The target was a GreA/GreB C-terminal domain-containing protein from Terriglobia, annotated as a transcription elongation factor. Its binding site consisted of a stretch of β-sheet, the adjoining loops and one face of a neighbouring helix.

Target sequence: MSFLDNLENNLKALESQEERDPEKIRRDQQRREEERNAALLRAPHLDALKDSEFTSNLLTECRTVGRAQRVLVRFTWIGENLRLDAGDKRMELTPTSEGIVAVYSVGGAEVRRAPVDVQADDPAALARAWLI

The starting design was a 93-residue minibinder: SLLAFIKEKGLTPEDLINMAYMEYDDAWVQLMIELKEDGTGRIYFLMDDGDIELEEDFEIEVDGDEFEFTEEVIDKAEDKAVEFVKSIVEELQ

Co-folded model of the target and the binder:
């Protein structure tokens, strides 16, 4: 097998890889770009959730209300989400490109969701509305 | 200190896992679990004043190229927290 034959075969193999599924490659690139852009848009909301007095006060108020009702409340950071569990009830604070959303579940099934404004909303009222 | 409190009260691993309400001399102590998208995480006790006591880093094996926060992965993180808490109590015995 000559050098030119090897070179030609290598060039054809490279062309075949690039042409094998160009629509899949284009979709994958677009998906990655969309994910990056979405992350950039939600980053300020994630920062607000992690760093605000609202969150610290929410955890304290949920603990206070839970204690009064003899319900154990647990807190877990799952990636960018703050998950609060009280028995079979869950409130998960999820940063999105449009803001922070509280997703409420009972027995593993979503029952409602609502926006949360960490600058304007009252964490004590949120805790009471969730747990009482 | 938190270790001294655990020893004085004779707290069990179950007590520590359920410490969301635990009063510690008119303050609170909260078990926290953090799990990141790369499968690394941290377990720690958060004190009322923002200090962290008793902490351990952990890692969960991640399959494939895409990480997802499945219930299985979250259960593994909780298992790490149970192991950590058990080790604390065992060292005080």
């Amino acid at each position: 097998m000559s050098f030119l034959d090897n070179l030609e075969n290598n060039l054809k193999a490279l062309e075949s890889q690039e042409e094998r599924d160009p629509e899949k490659i284009r979709r994958d690139q677009q998906r990655r770009e969309e994910e990056r852009n979405a992350a950039l848009l939600r980053a300020p909301h994630l920062d607000a959730l992690k760093d605000s007095e609202f969150t610290s006060n929410l955890l304290t108020e949920c603990r206070t209300v839970g204690r009064a009702q003899r319900v154990l409340v647990r807190f877990t950071w799952i990636g960018e989400n703050l998950r609060l569990d009280a028995g079979d009830k869950r409130m998960e604070l999820t940063p999105t490109s449009e803001g922070i959303v509280a997703v409420y579940s009972v027995g593993g099934a979503e029952v409602r969701r609502a926006p949360v404004d960490v600058q304007a909303d009252d964490p004590a009222a949120l805790a009471r509305a969730w747990l009482i | 200190s938190l270790l001294a409190f655990i020893k004085e009260k004779g707290l069990t691993p179950e007590d520590l896992i359920n410490m969301a309400y635990m009063e510690y001399d008119d303050a609170w102590v909260q078990l926290m679990i953090e799990l990141k998208e790369d499968g690394t995480g941290r377990i720690y006790f958060l004190m009322d004043d923002g200090d962290i006591e008793l902490e351990e880093d952990f890692e969960i094996e991640v399959d494939g190229d895409e990480f997802e926060f499945t219930e299985e992965v979250i259960d593994k993180a909780e298992d790490k927290a149970v192991e950590f808490v058990k080790s604390i109590v065992e060292e005080l015995q």

All structures and binding effects here were predicted by computation, not measured. Each candidate was made by substituting binder residues in the current lead, meaning the best design up to that point, and was compared with it.

## Candidate 1: p.Ile74Asn

Ile74, in the binder's third helix, rested against target Ile78. With p.Ile74Asn in place, predicted binding fell sharply. No reliable bound arrangement emerged, probably because a polar amide was a poor partner for a hydrocarbon side chain. The starting design remained the current lead.

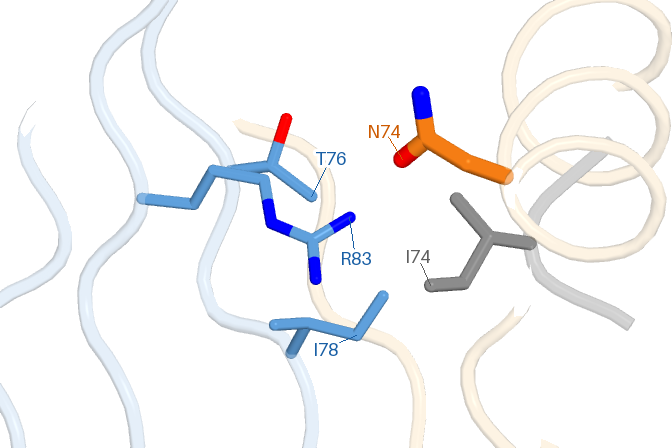
Binder p.Ile74Asn is shown with the old side chain gray, the new one orange, and target Thr76, Ile78 and Arg83 blue. Each close-up shows one of several predicted models, with close polar atoms joined by dashes; a bond that most other predictions lack is treated as absent in the text.

## Candidate 2: p.Tyr21Phe

Binder Tyr21, in helix 2, lay against target Arg67 and Leu72 and hydrogen-bonded to the target backbone at Val71 and Val73. Checked in silico, p.Tyr21Phe looked like a wash and was not kept. Lacking the hydroxyl, Phe21 lost those hydrogen bonds and settled against target Arg63 and Arg67. A new salt bridge from binder Glu34 to target Lys50 may have helped compensate.

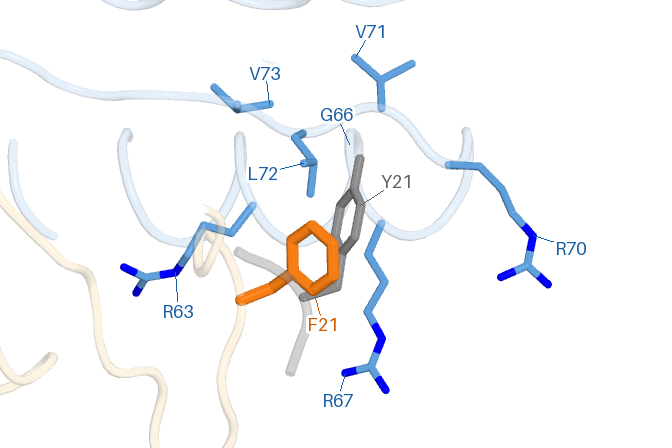
Binder p.Tyr21Phe appears with target residues including Arg63, Arg67, Val71, Leu72 and Val73.

## Candidate 3: p.Ile33Pro

In binder strand 1, Ile33 touched target Thr76 and paired backbone to backbone with target Trp77. The p.Ile33Pro mutant showed greatly diminished predicted binding and was discarded. It could not be placed confidently on the target. Proline lacks a backbone NH and fits β-strands poorly, so it probably disrupted the pairing.

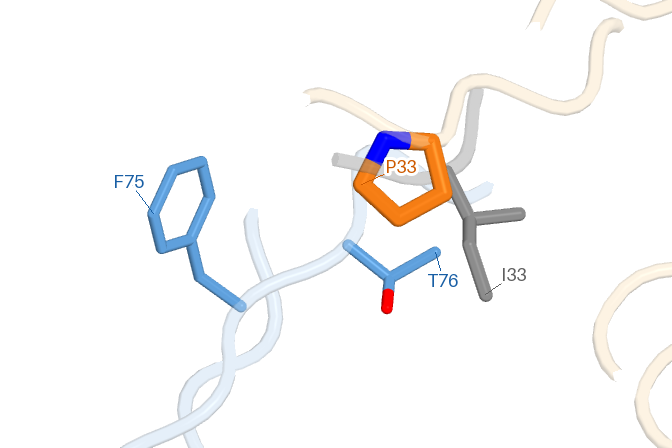
Binder p.Ile33Pro is drawn beside target Phe75 and Thr76.

## Candidate 4: p.Glu78Trp

Binder Glu78, in helix 3, had no lasting contact with the target. The computed outcome for p.Glu78Trp was a gain in binding, and this candidate became the current lead. Trp78 leaned on target Arg74 and hydrogen-bonded to target Thr76. An indole likely suited this spot because it offers both a flat face for arginine and an NH donor.

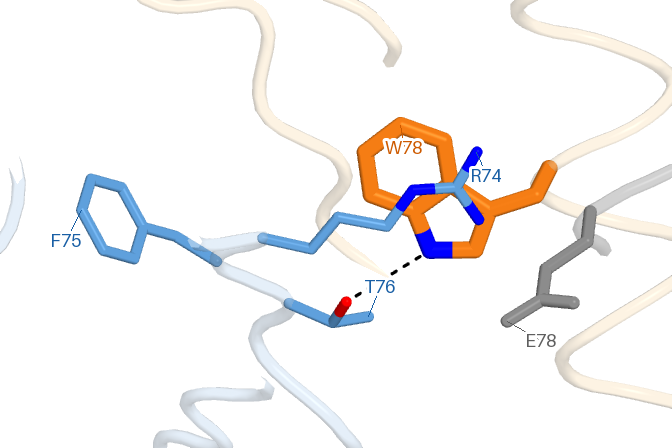
Binder p.Glu78Trp is shown with target Arg74, Phe75 and Thr76.

## Candidate 5: p.Glu71Gln

Glu71, also in binder helix 3, formed salt bridges with target Arg83 and Arg90. Were the binder to take on p.Glu71Gln, the prediction said, binding would weaken, so glutamate stayed. Gln71 only grazed target Arg83. Since glutamine is similar in size but neutral, the missing charge was the likely cause.

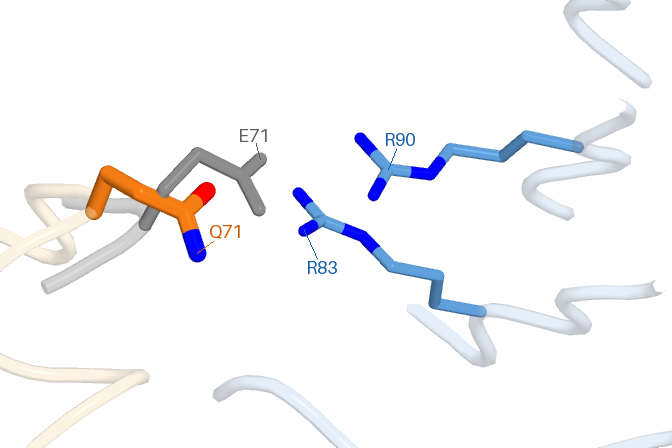
Binder p.Glu71Gln appears with target Arg83 and Arg90.

## Candidate 6: p.Ala20Tyr, p.Met32Trp, p.Glu71Tyr

Binder Ala20 (helix 2) brushed target Arg67, binder Met32 (strand 1) lay against target Phae75 and Trp77, and binder Glu71 held its salt bridges. With all three substitutions in place, modelled binding fell, and none was kept.

The binder shifted. Its Tyr20 met target Arg67 and Leu72, its Trp32 retained only target Phe75, and its Tyr71 touched target Asp88 and Arg90, hydrogen-bonding to the former's backbone. New contacts formed with target Arg74 and Arg83, while those with target Gly79 disappeared. Losing the Glu71 charge plausibly contributed, though the effects could not be separated.

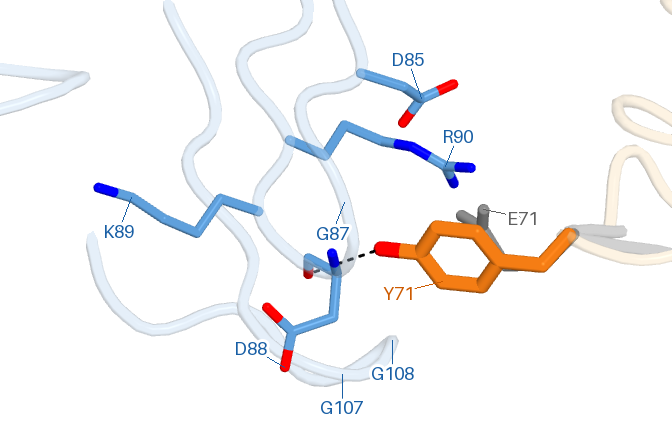
Binder p.Glu71Tyr is shown near target Asp88, Lys89 and Arg90, with the old binder laid onto the new pose.

## Candidate 7: p.Trp28Asn, p.Glu34Leu, p.Leu35Trp

The binder's loop residue Trp28 rested on target Arg63 and Arg67. In binder strand 1, Glu34 touched target Trp77, and Leu35 paired through its backbone with target Trp77 and Gly79. Checked in silico, the trio looked like a major downgrade and was dropped. No trustworthy complex emerged. Disturbing the loop and strand together may have been too much, but no single substitution could be blamed.

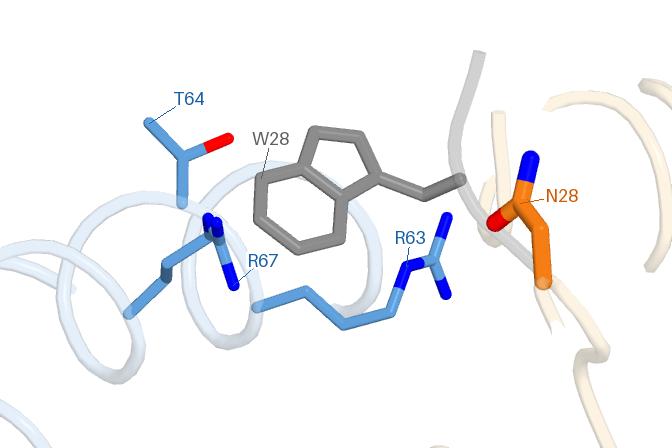
Binder p.Trp28Asn is shown near target Arg63, Thr64 and Arg67, with the variant laid onto the earlier design's pose.

## Candidate 8: p.Met22Glu, p.Glu37Asp, p.Asp48Glu

Neither Met22 in binder helix 2 nor the binder's loop residues Glu37 and Asp48 touched the target consistently. The triple mutant showed enhanced predicted binding and became the current lead. Glu22 just reached target Arg67, Asp37 and Glu48 stayed unengaged, and binder Val29 gained a backbone hydrogen bond to target Arg63. An extra negative charge near the target helix's arginines may have helped, although no substitution was tested alone.

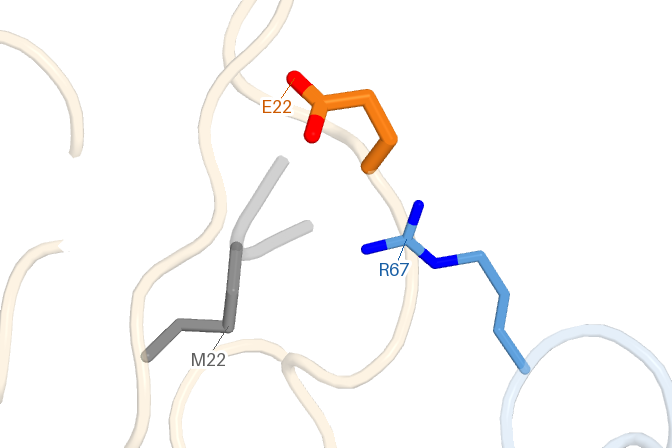
Binder p.Met22Glu appears with target Arg67, with the old binder superimposed on the new pose.

## Candidate 9: p.Tyr24Pro

Tyr24 sat in a binder loop without a regular target partner. Relative to the current lead, the computed outcome for p.Tyr24Pro was a wash, so tyrosine stayed. Pro24 found no partner either, and was presumably tolerated because it lay outside the paired strand.

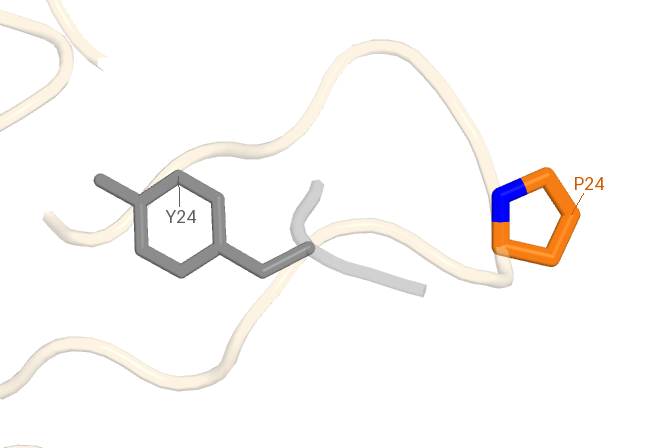
Binder p.Tyr24Pro is shown with the old binder laid onto the new pose and no target residue close enough to draw.

## Candidate 10: p.Trp78Glu

Binder Trp78 still lay against target Arg74 and hydrogen-bonded to target Thr76. Taking on p.Trp78Glu was predicted to cost binding, so tryptophan was retained. The restored glutamate held neither contact. Binder Asn18 gained a hydrogen bond to target Arg74, while binder Val29 lost its bond to target Arg63. The reversal supported the idea that this patch favored an aromatic surface over a complementary charge.

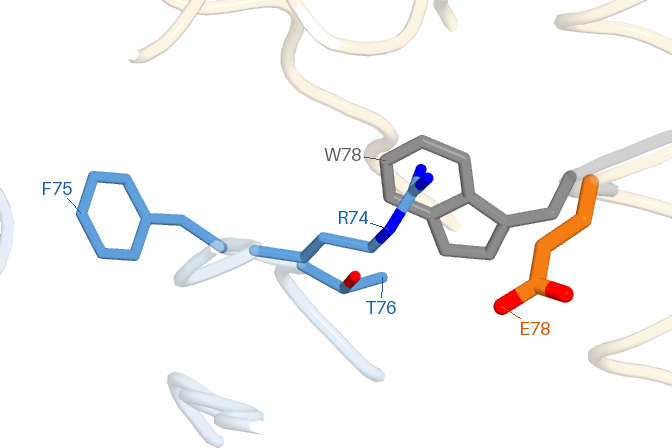
Binder p.Trp78Glu is drawn with target Arg74, Phe75 and Thr76.

## Candidate 11: p.Glu34Ile

Binder Glu34 lay alongside target Trp77. With p.Glu34Ile in place, predicted binding dropped steeply, and the candidate was rejected. Ile34 still touched the same tryptophan, and isoleucine usually suits strands. The contacts did not explain this loss.

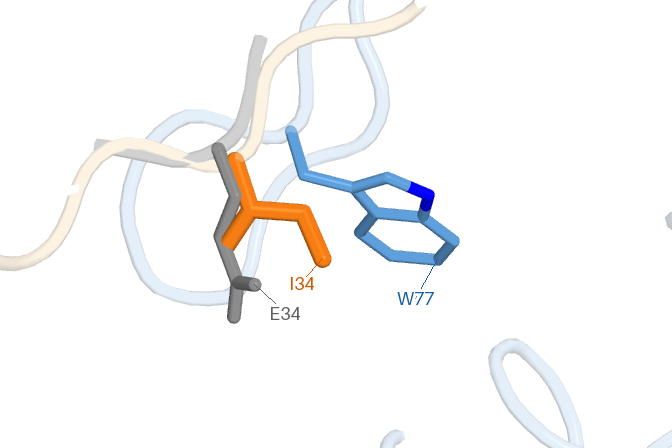
Binder p.Glu34Ile appears beside target Trp77.

## Candidate 12: p.Ala20Trp, p.Val29Tyr, p.Glu71Gln

Binder Ala20 now skimmed target Arg63, which also hydrogen-bonded to the backbone of binder Val29 in strand 1. Binder Glu71 bridged target Arg83 and Arg90. In silico, the combination looked like a downgrade and was set aside.

Trp20 reached target Leu72 and Tyr29 kept the backbone bond, but Gln71 only brushed its arginine partners, and binder Trp28 lost target Arg63. The likeliest culprit was p.Glu71Gln, which had already been unfavorable alone.

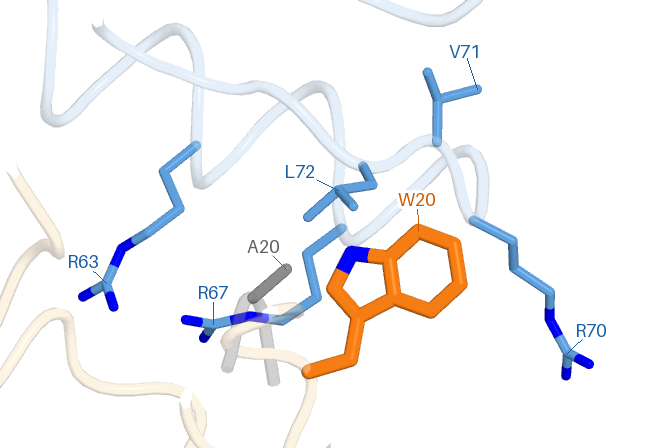
Binder p.Ala20Trp is shown with target Arg63, Arg67, Arg70, Val71 and Leu72.

## Candidate 13: p.Met32Leu, p.Glu34Asp, p.Glu71Asp

Binder Met32 and Glu34 touched target Phe75 and Trp77 respectively, and binder Glu71 paired with target Arg83 and Arg90. This chemically conservative mutant showed diminished predicted binding and was not adopted.

Leu32 and Asp34 kept their partners, but Asp71 bridged only to target Arg90. Elsewhere, the binder gained contacts with target Leu59, Arg74 and Phe75 and lost others with target Arg63 and Gly79. Aspartate may have been too short to span the arginines, though the other substitutions could also have mattered.

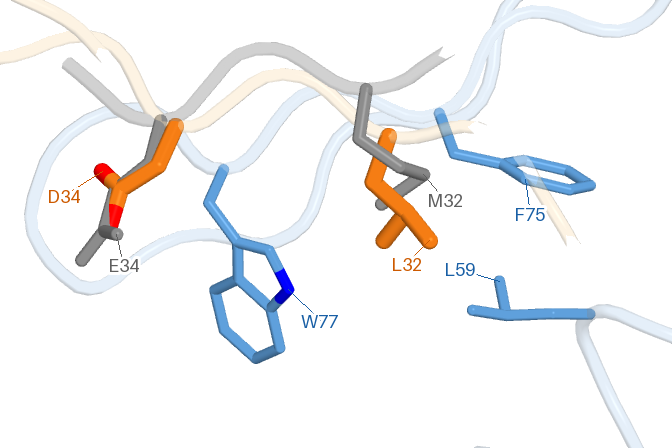
Binder p.Met32Leu and p.Glu34Asp appear with target Leu59, Phe75 and Trp77.

## Candidate 14: p.Ala27Thr

Ala27, in a binder loop, made no persistent target contact. Against the current lead, p.Ala27Thr came out about even in predicted binding and was not kept. Thr27 was equally unengaged, so its hydroxyl apparently added nothing to the interface.

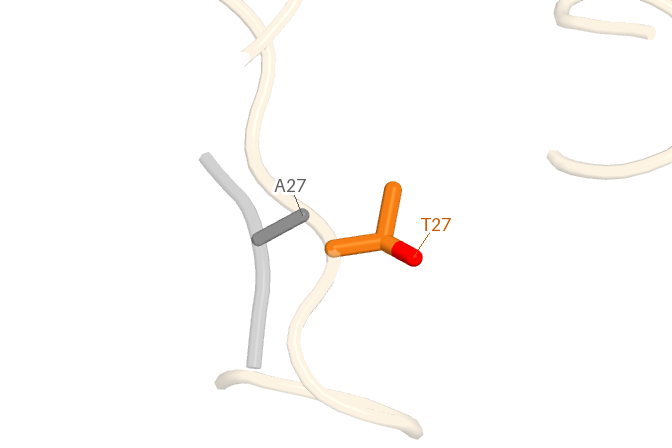
Binder p.Ala27Thr is shown with no target residue near enough to draw.

## Candidate 15: p.Tyr21Phe

By this stage, binder Tyr21 only grazed target Arg63 and Arg67. Were the binder to take on p.Tyr21Phe here, the expected result would be little change in binding, so the current lead stood. Phe21 had no consistent target contact, suggesting, together with the earlier test, that the hydroxyl contributed little.

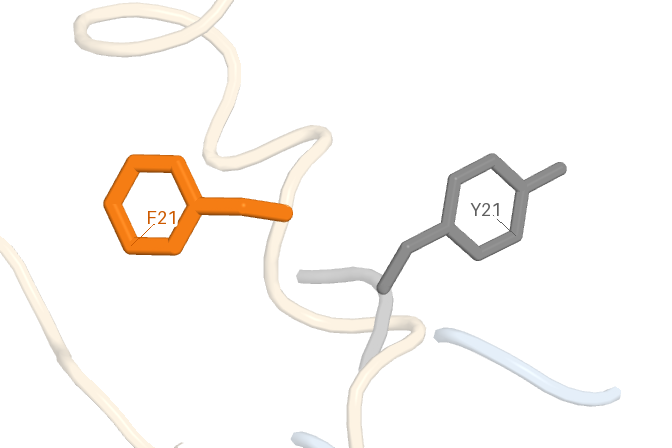
Binder p.Tyr21Phe appears with the old binder laid onto the new pose and no target residue within drawing range.

## Candidate 16: p.Phe69Lys

Phe69, in the binder loop before helix 3, covered target Ile78 and Gly79. With p.Phe69Lys in place, computed binding fell heavily, so phenylalanine stayed. Lys69 did not engage the target. Binder Ile33 gained backbone pairing with target Phe75, while binder Val29 lost its bond to target Arg63. A flexible, charged side chain probably could not replace the ring on this nonpolar patch.

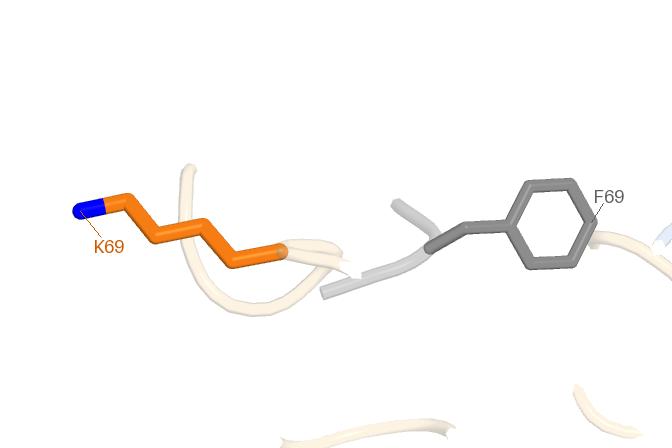
Binder p.Phe69Lys is shown with the old binder superimposed on the new pose and no target residue close enough to draw.

## Candidate 17: p.Ile33Val

Binder Ile33 still touched target Thr76 and paired with the backbone of target Trp77. Checked in silico, p.Ile33Val looked like an upgrade and was kept. Val33 preserved both interactions, and binder Glu22 settled more fully against target Arg67. Unlike proline, valine retains the backbone NH and a strand-friendly shape. Its smaller size may have eased the fit, though its own contacts did not explain the gain.

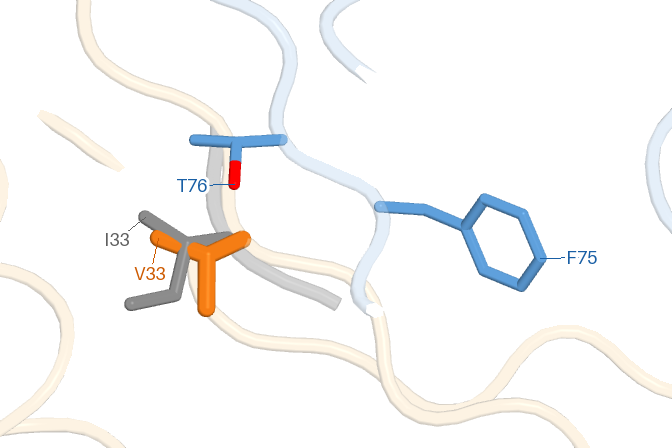
Binder p.Ile33Val is drawn beside target Phe75 and Thr76.

## The final design and what the predictions favored

Candidate 17 was the best overall, with a confidently modelled interface and far better predicted binding than the start. It carried p.Met22Glu, p.Ile33Val, p.Glu37Asp, p.Asp48Glu and p.Glu78Trp.

Final sequence: SLLAFIKEKGLTPEDLINMAYEEYDDAWVQLMVELKDDGTGRIYFLMEDGDIELEEDFEIEVDGDEFEFTEEVIDKAWDKAVEFVKSIVEELQ

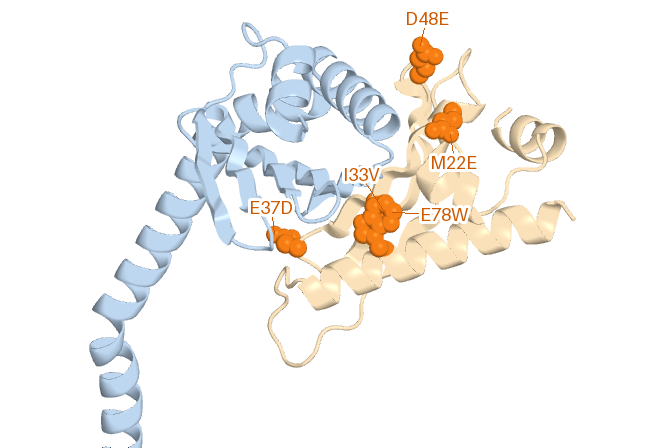
The final complex is shown with the target pale blue, the binder pale orange, and side chains that differ from the start as orange spheres.

The predictions favored a binder strand whose backbone, at positions 33 and 35, paired with target Trp77 and Gly79. Valine did best of the residues tried at 33, flanked by binder Met32 against target Leu59 and Phe75, and binder Glu34 against target Trp77.

Around that strand, they favored hydrophobic side chains at binder positions 69 and 74 to cover target Ile78, glutamate at binder position 71 to reach target Arg83 and Arg90, and tryptophan at binder position 78 against target Arg74 and Thr76. An acid at binder position 22, near target Arg67, was a plausible but unisolated benefit. The substitutions tried at binder positions 21, 24 and 27 made little difference.

On these predictions, the things to avoid in the binder were proline in the pairing strand, isoleucine at 34, polar or charged replacements at 69 and 74, a neutral side chain at 71, and giving up the indole at 78.